Scientist: The target is a suppressor of kinetochore protein mutant from Alveolata, possibly just one domain: MSDDAAAVKVRTSDGVVVSIPLKAACFSILVKNMVDDASGSINDEEIPLPNVSSKILNKVVQWCEYHVNNPVSVINKPLKMGGRLRDNGVSEWDDKFLELPEKELFDVMLAANFMDIKPLLELCCASLFI

The starting binder is this antibody Fv: VH: DVQLQESGPSLVKPSQTLSLTCSVTGDPLSAALLSWIRKFPGNRLEYMGFVSRRGSTEYNPSLKSRISITRDTSKNQYYLDLNSVTTEDTATYYCANFFLNYWGQGTLVTVSA VL: DIVLTQSPATLSVTPGNSVSLSCRASQSIGLNLHWYQQKSHESPRLLIKYATRRMSGIPSRFSGSGSGTDFTLSINSVETEDFGMYFCQQQKSLLGTFGGGTKLEIK

Backbone model:
């Protein structure tokens, strides 16, 4: 398999098996470490993600796939209290992505924390803070 | 890199309101969702609630009629008010971030006549 | 509500011996179980997140296992600085809950 065809299978909390392109999956340090440890047998294994539903995983994967080819925004620091995300260096795409119902934004934040996707976690925290 | 510090009275009389402040220094993203936790004599921990920048709050149902968690973003401060206290509210009170990996040092509040 | 039951309530151990601390959840919480240490006059310290993932700076003698409803914190070759309280905490719900704690004390 070429690098473009490489994928990782995960099993969500609701039992759904999701295939994630390897480059997108590697935004997750949790998944990346499991791929690195598997030493060439990862295609046959389902990585359990018992903390993440398929609905929320699809949102996370959407973010990861976009950023494979688009650099992640660097949030300006120090963060301006009471400002908008755009005032803190967040791109229009990421700003739009974070336009979620508050419960869904919390769920994405929890998933990013579980999967160790630090840049997504920071964006979620900034959105909930501002 | 964030530091959290609780402040407020150490002694409160029954039926009064317990009021505490959490002061945040350092990166505000690390404490974006600020939580209050208390530890009773006998070492039981209770998650009291949290508040976000958007003003959304979630409160422990057992406290919901008595608790208020608020914030003042201009001062980087968060507040806990617990109304109508009894001796059963004697505890060490902590502020912490939502994921509970950054904690203040705690402040003991005794409720006594 | 999700109830966490820790056992034993107190565990007396001679330094150098190994111990296991139990945390049981009243319903499945997946991997949403975290372990804290609290020594006298200190704030709680996160040892292990998500059942098995040791935090940076935590000695390798600490390890966690389990999923669903049954979780274990293991301390291999207990050292004198390890004595204190140990709590499990779940965060599957937005307002997490804590176990009743296990006091680890010198025998």
């Amino acid at each position: 398999m070429s690098d473009d065809a490489a994928a990782v299978k995960v099993r969500t909390s609701d039992g759904v098996v999701v295939s994630i392109p390897l480059k997108a999956a590697c935004f997750s340090i949790l998944v990346k470490n499991m791929v690195d440890d598997a030493s060439g047998s990862i295609n046959d294994e389902e990585i359990p993600l018992p903390n993440v539903s398929s609905k929320i995983l699809n949102k996370v994967v959407q973010w990861c796939e976009y950023h494979v080819n688009n650099p992640v925004s660097v949030i300006n620091k120090p963060l301006k209290m009471g400002g908008r995300l755009r005032d803190n260096g967040v791109s229009e795409w990421d700003d739009k992505f974070l336009e979620l119902p508050e419960k869904e934004l919390f769920d994405v934040m929890l998933a990013a924390n579980f999967m160790d996707i630090k840049p997504l976690l920071e964006l979620c925290c900034a959105s909930l803070f501002i | 890199d964030v530091q959290l510090q609780e402040s407020g009275p150490s002694l409160v009389k029954p039926s009064q309101t317990l009021s505490l402040t959490c002061s945040v220094t350092g990166d505000p993203l690390s404490a974006a969702l600020l939580s209050w936790i208390r530890k009773f004599p006998g070492n039981r921990l209770e998650y009291m609630g949290f508040v976000s920048r958007r003003g959304s709050t979630e409160y422990n149902p057992s406290l919901k009629s008595r608790i208020s968690i608020t914030r003042d973003t201009s001062k980087n401060q968060y507040y806990l008010d617990l109304n109508s206290v009894t001796t059963e509210d004697t505890a060490t009170y902590y502020c912490a971030n939502f994921f509970l990996n950054y904690w203040g040092q705690g402040t003991l509040v005794t409720v006594s006549a | 509500d999700i109830v966490l039951t820790q056992s034993p309530a107190t565990l007396s151990v001679t330094p150098g011996n190994s111990v296991s601390l139990s945390c049981r959840a009243s319903q499945s919480i997946g991997l949403n179980l975290h372990w804290y240490q609290q020594k006298s006059h200190e704030s709680p310290r996160l040892l292990i997140k998500y059942a098995t993932r040791r935090m940076s700076g935590i000695p390798s003698r600490f390890s966690g296992s389990g999923s669903g409803t049954d979780f274990t914190l293991s301390i291999n070759s207990v050292e004198t600085e390890d004595f204190g309280m140990y709590f499990c905490q779940q965060q599957k719900s937005l307002l997490g809950t804590f176990g009743g704690g296990t006091k680890l004390e010198i025998k």

Where do they meet?

Colleague: Mainly on target helices carrying hydrophobic Phe106, Met109, Leu110, Phe114, Leu128 and Phe129, with polar Asn51, Asn113 and Asp116 nearby. Numbering is sequential along each chain. All structures and binding outcomes here are computed, not measured. Each step edits the best design so far, the reference, and is compared with it.

Scientist: Does heavy-chain Pro28Met with light-chain Lys49Tyr/Tyr50Leu leave the target bound more firmly?

Colleague: No, far less firmly, by prediction. Framework Lys49 and CDR-L2 Arg53 both lose salt bridges to the target's Asp116. Leu50 packs against Phe114 but cannot replace tyrosine's hydrogen bond to Asn113, and Met28 only grazes Phe129, where proline packed. The polar losses plausibly hurt, though the edits cannot be separated.

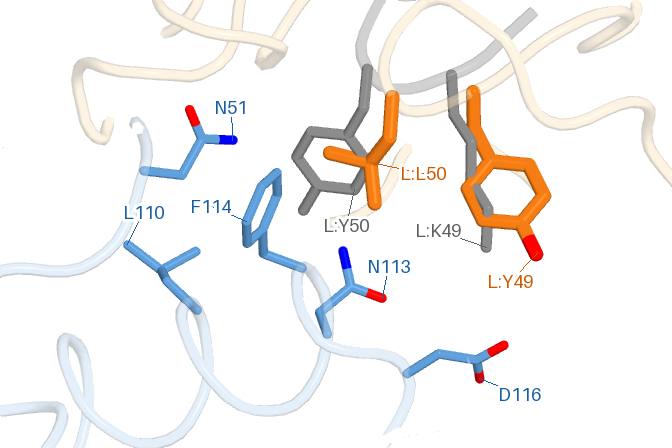
Light-chain Lys49Tyr/Tyr50Leu near Asn113, Phe114 and Asp116, with old side chains gray, new ones orange and target residues blue. In every panel, a dashed line is a polar contact in that particular model; a bond that most other predictions lack is treated as absent in the text.

Scientist: How does heavy-chain Ala32Val/Phe98Leu with light-chain Tyr50Glu alter recognition?

Colleague: Predicted recognition is about unchanged, so the reference stays. In CDR-H1, Val32 adds the target's Cys125 and Leu128 to alanine's contact with Phe129. In CDR-H3, the smaller Leu98 hardly reaches Met109 and Leu110. Glu50 gives up Asn113, and Lys49 loses its salt bridge. Gains and losses may cancel.

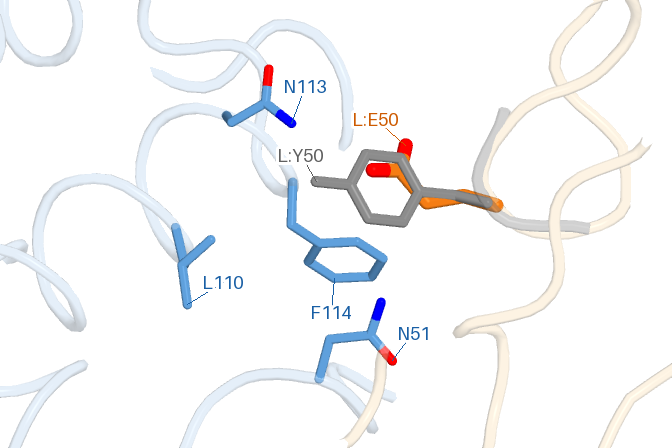
Light-chain Tyr50Glu beside target Asn113 and Phe114.

Scientist: Is heavy-chain Arg53Asn likely to make the binder stickier?

Colleague: Yes, it is predicted to be stickier and becomes the reference. In CDR-H2, arginine packed on the target's Phe129 and Ile130 and made a backbone hydrogen bond with Leu128. Asparagine keeps the Phe129 packing and bonds to that residue's backbone instead. A short, neutral amide seems to suit the end of this helix.

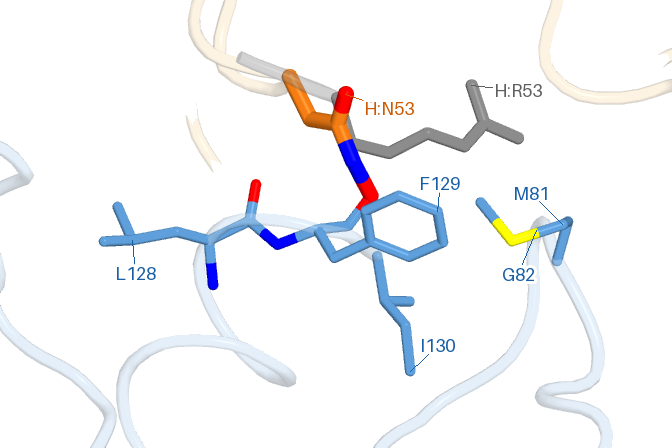
Heavy-chain Arg53Asn near target Leu128, Phe129 and Ile130.

Scientist: I'm curious whether heavy-chain Ala32Pro with light-chain Gly30Glu gives a firmer hold.

Colleague: Yes, the modelled hold is firmer, and both edits carry forward. Pro32 adds the target's Leu128 to the Cys125 contact alanine now makes, and its ring may stiffen the loop. In CDR-L1, Glu30 rests on Pro50, where glycine had no stable contact. Heavy-chain Leu29 also reaches Lys77. Either edit could be responsible.

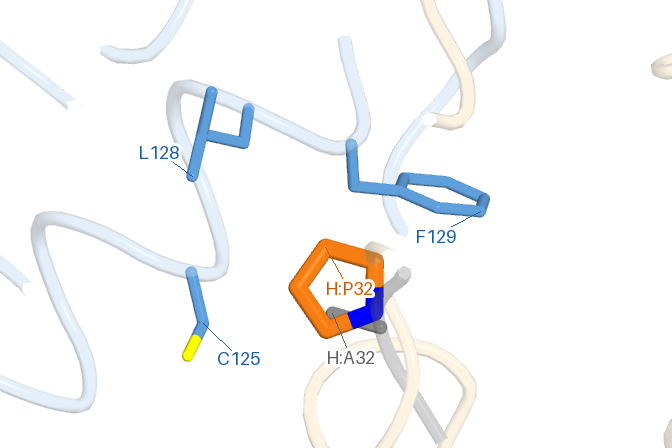
Heavy-chain Ala32Pro beside target Cys125, Leu128 and Phe129.

Scientist: What does heavy-chain Asn53Met with light-chain Tyr50Asn do to recognition?

Colleague: It worsens greatly in the prediction. Both new residues keep their packing, Met53 on the target's Phe129 and Asn50 on Phe114, but the hydrogen bonds to the Phe129 backbone and Asn113 disappear. Methionine's side chain cannot donate one, and asparagine is probably too short to stand in for tyrosine. Heavy-chain Phe99 also loses Leu121.

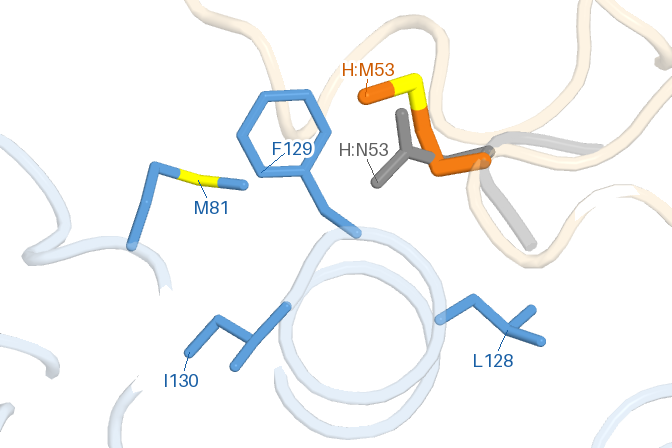
Heavy-chain Asn53Met near target Leu128, Phe129 and Ile130.

Scientist: Would heavy-chain Arg54Lys make it stickier?

Colleague: No, the prediction is less sticky. Lysine preserves the charge and the hydrogen bond to the target's Ser127 backbone, but lies against Ile130 rather than Glu102. Heavy-chain Asp27 also ends up near the like-charged Glu122. Arginine's broad, flat tip may fit here better than a small amino group.

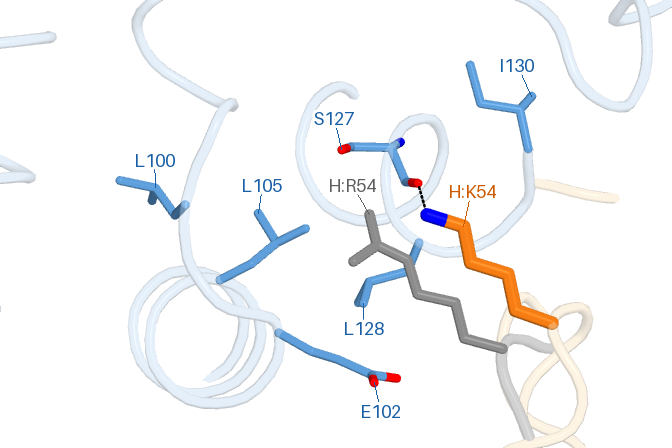
Heavy-chain Arg54Lys among target Glu102, Ser127 and Ile130.

Scientist: Is the target held more firmly with heavy-chain Ser30Lys?

Colleague: No, about as firmly in the model, so serine stays. Neither side chain makes lasting contact with the target, which probably leaves the added charge with little to do.

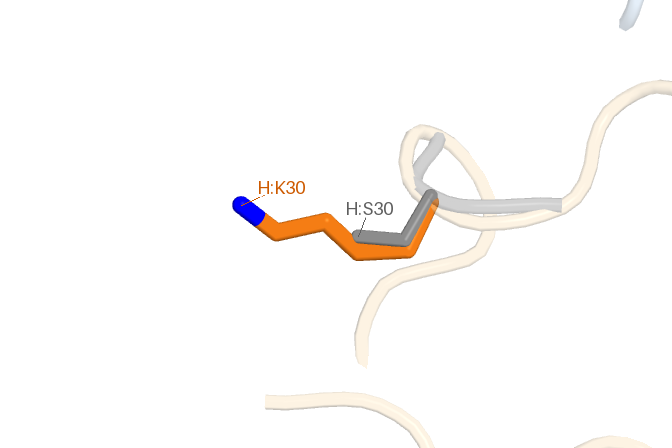
Heavy-chain Ser30Lys, with no target residue close enough to draw.

Scientist: How is recognition affected by heavy-chain Pro28Leu/Phe98Tyr with light-chain Arg53Gln?

Colleague: Predicted recognition improves, making this the reference. Leu28 still packs on the target's Phe129, and Tyr98 on Phe106 and Leu110. Gln53 keeps the Leu30 contact and the bond to Phe114's backbone, while giving up Phe114 packing and the Asp116 salt bridge. Nearby, heavy-chain Pro32 gains Phe129, and new hydrogen bonds run from heavy-chain Arg54 to Leu128's backbone and light-chain Lys49 to Asn113's. The benefit may be indirect, and no single edit can claim it.

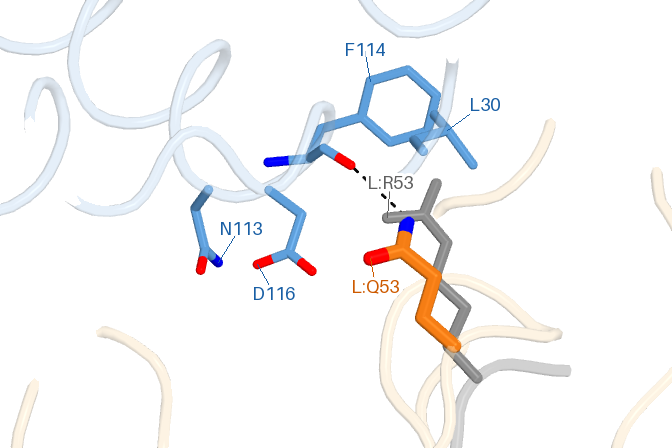
Light-chain Arg53Gln near target Leu30, Phe114 and Asp116.

Scientist: Is heavy-chain Phe99Tyr with light-chain Tyr50Phe likely to add stickiness?

Colleague: No, the binder is predicted to be far less sticky. One ring gains a hydroxyl and the other loses one. Tyr99 bonds to the target's Met109 backbone but loses Leu121, while Phe50 keeps its packing without the Asn113 hydrogen bond. Burying a polar group among hydrophobic residues may be costly, though either edit could contribute.

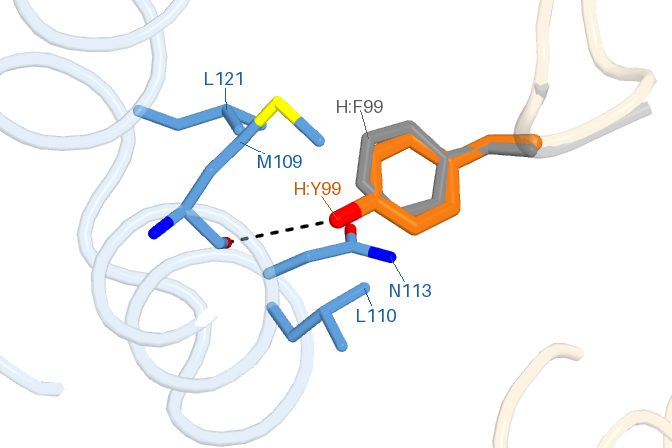
Heavy-chain Phe99Tyr among target Met109, Leu110, Asn113 and Leu121.

Scientist: Does light-chain Leu31Phe tighten the hold?

Colleague: No, the computed hold is much the same, and leucine stays. Leucine touches the target's Pro50 and Phe114, whereas phenylalanine touches only Pro50. This CDR-L1 position seems to tolerate a larger hydrophobic group without rewarding it.

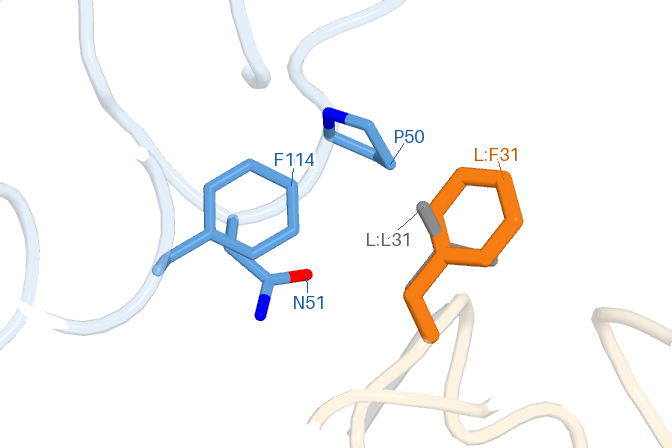
Light-chain Leu31Phe near target Pro50, Asn51 and Phe114.

Scientist: How does heavy-chain Leu33Ile with light-chain Glu30Asp change recognition?

Colleague: Hardly at all, by prediction, and neither edit is kept. Ile33 still meets the target's Phe106, and Asp30 still meets Pro50. Shifting a branch and shortening an acid apparently preserve what these positions contribute.

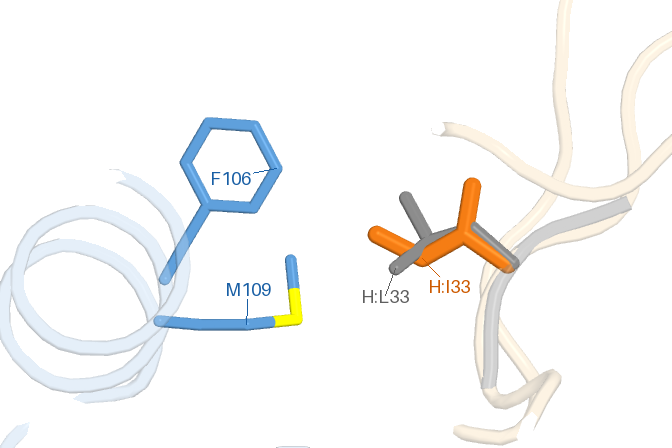
Heavy-chain Leu33Ile beside target Phe106 and Met109.

Scientist: Should we expect a stickier binder from heavy-chain Phe99Gly with light-chain Leu31Asn?

Colleague: No, the model makes it far less sticky. Glycine loses all the ring's packing on the target's Met109, Leu110, Asn113 and Leu121. Asn31 trades Pro50 for a hydrogen bond to Asn51, and light-chain Lys49 and Tyr50 lose their bonds to Asp116 and Asn113, respectively. The vacated hydrophobic space is a likely cause, though this step does not isolate it.

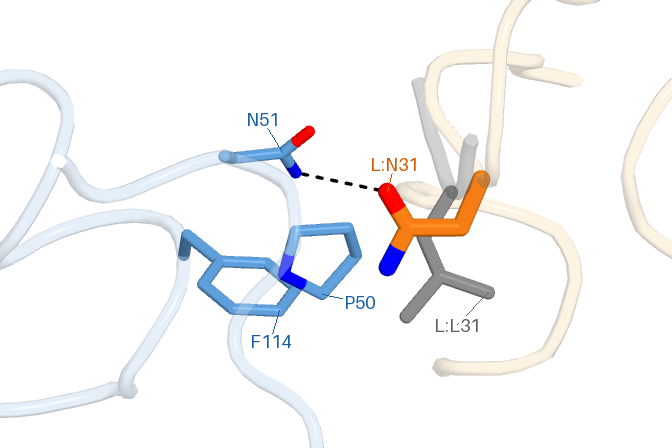
Light-chain Leu31Asn near target Pro50, Asn51 and Phe114.

Scientist: Would heavy-chain Asp27Ala/Leu28Phe/Phe99His bind the target more firmly?

Colleague: No, predicted binding is much weaker. Ala27 forfeits aspartate's salt bridge with the target's Lys77, and Phe28 leaves Phe129 for Lys77 and Glu122. His99 hydrogen-bonds to Asn113 but loses Met109, Leu110 and Leu121, while light-chain Tyr50 loses its own Asn113 bond. A small polar ring seems a poor substitute here, although the CDR-H1 losses may matter too.

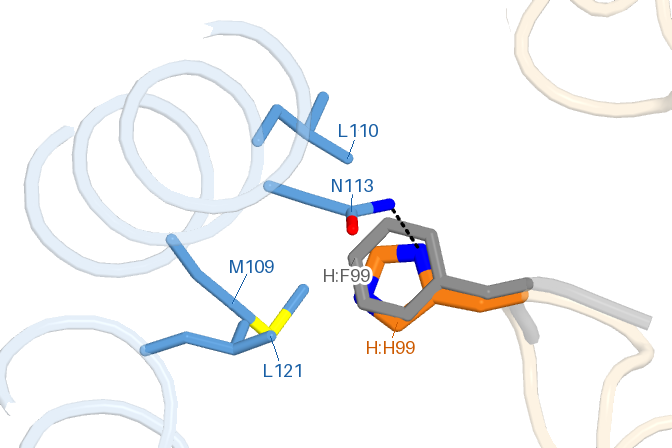
Heavy-chain Phe99His among target Met109, Leu110, Asn113 and Leu121.

Scientist: What happens to recognition with heavy-chain Arg54Val/Tyr98Ser and light-chain Leu31Gly?

Colleague: Predicted recognition worsens sharply, and the binder's placement is too uncertain to read new contacts. In the reference, Arg54 bonds to the target's Ser127 and Leu128 backbones, Tyr98 packs on Phe106 and Leu110, and Leu31 on Pro50 and Phe114. Shrinking them together presumably removes support across the site.

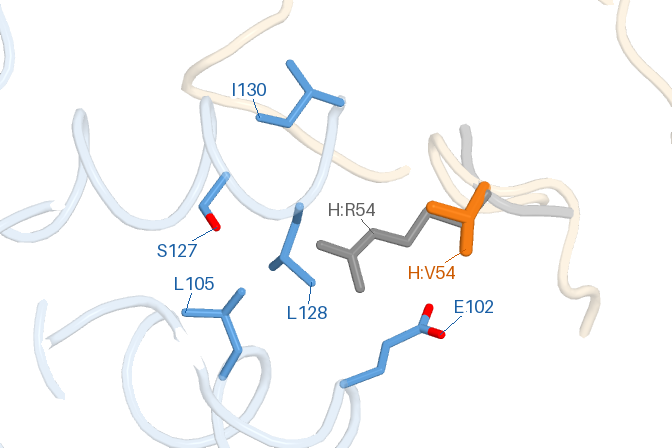
Heavy-chain Arg54Val, laid onto the reference's pose, near target Glu102, Ser127 and Leu128.

Scientist: Is heavy-chain Ser30Arg with light-chain Leu31Tyr/Tyr50Asp likely to be stickier?

Colleague: No, less sticky in the prediction. Serine brushed the target's Cys125, while Arg30 finds no steady partner. Tyr31 keeps Pro50 but loses Phe114. Asp50 keeps Phe114 but loses Asn113, and light-chain Lys49 loses its Asn113 side-chain bond and Asp116 salt bridge. Similar edits at 30 and 31 were neutral, which points toward Asp50, though glutamate there was tolerated alongside other edits.

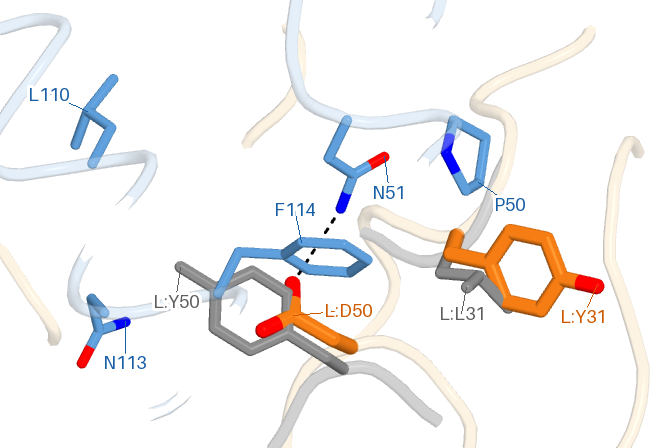
Light-chain Leu31Tyr/Tyr50Asp near target Pro50, Asn113 and Phe114.

Scientist: Which design comes out best overall?

Colleague: The one with heavy-chain Pro28Leu/Ala32Pro/Arg53Asn/Phe98Tyr and light-chain Gly30Glu/Arg53Gln. It is predicted to bind far better than the start, with a confidently modelled interface: VH: DVQLQESGPSLVKPSQTLSLTCSVTGDLLSAPLLSWIRKFPGNRLEYMGFVSNRGSTEYNPSLKSRISITRDTSKNQYYLDLNSVTTEDTATYYCANYFLNYWGQGTLVTVSA VL: DIVLTQSPATLSVTPGNSVSLSCRASQSIELNLHWYQQKSHESPRLLIKYATQRMSGIPSRFSGSGSGTDFTLSINSVETEDFGMYFCQQQKSLLGTFGGGTKLEIK

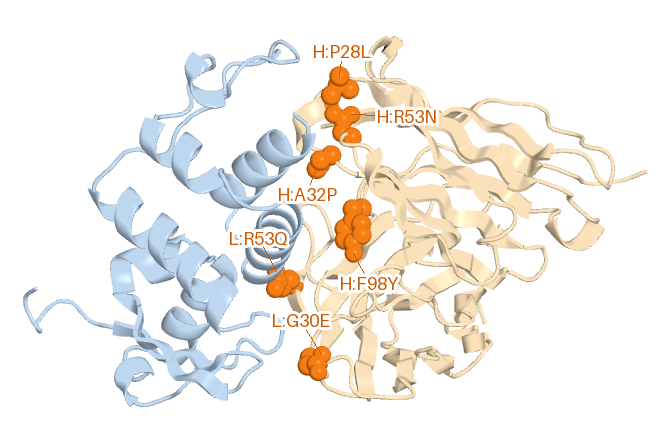
The final complex, with the target pale blue, the binder pale orange and side chains that differ from the start as orange spheres.

Scientist: So what does this target want from a binder?

Colleague: The predictions favor a hydrophobic centre with well-placed polar groups around it. On the heavy chain, that means Phe99 against the target's Met109, Leu110 and Leu121, an aromatic ring at 98 against Phe106 and Leu110, and Leu28 and Pro32 around Phe129. The clearest single-edit evidence supports Asn53 and Arg54, which bond to the target backbone from Ser127 to Phe129.

On the light chain, they favor Tyr50 and Lys49 engaging Asn113 and Asp116, and a hydrophobic residue at 31 against Pro50. Position 53 can do without a charge.

They argue against lysine at heavy-chain 54, shrinking several contact residues at once, and making heavy-chain 99 smaller or more polar. Replacing light-chain Tyr50 also usually accompanies weaker predicted binding, though neither it nor Phe99 is ever edited alone.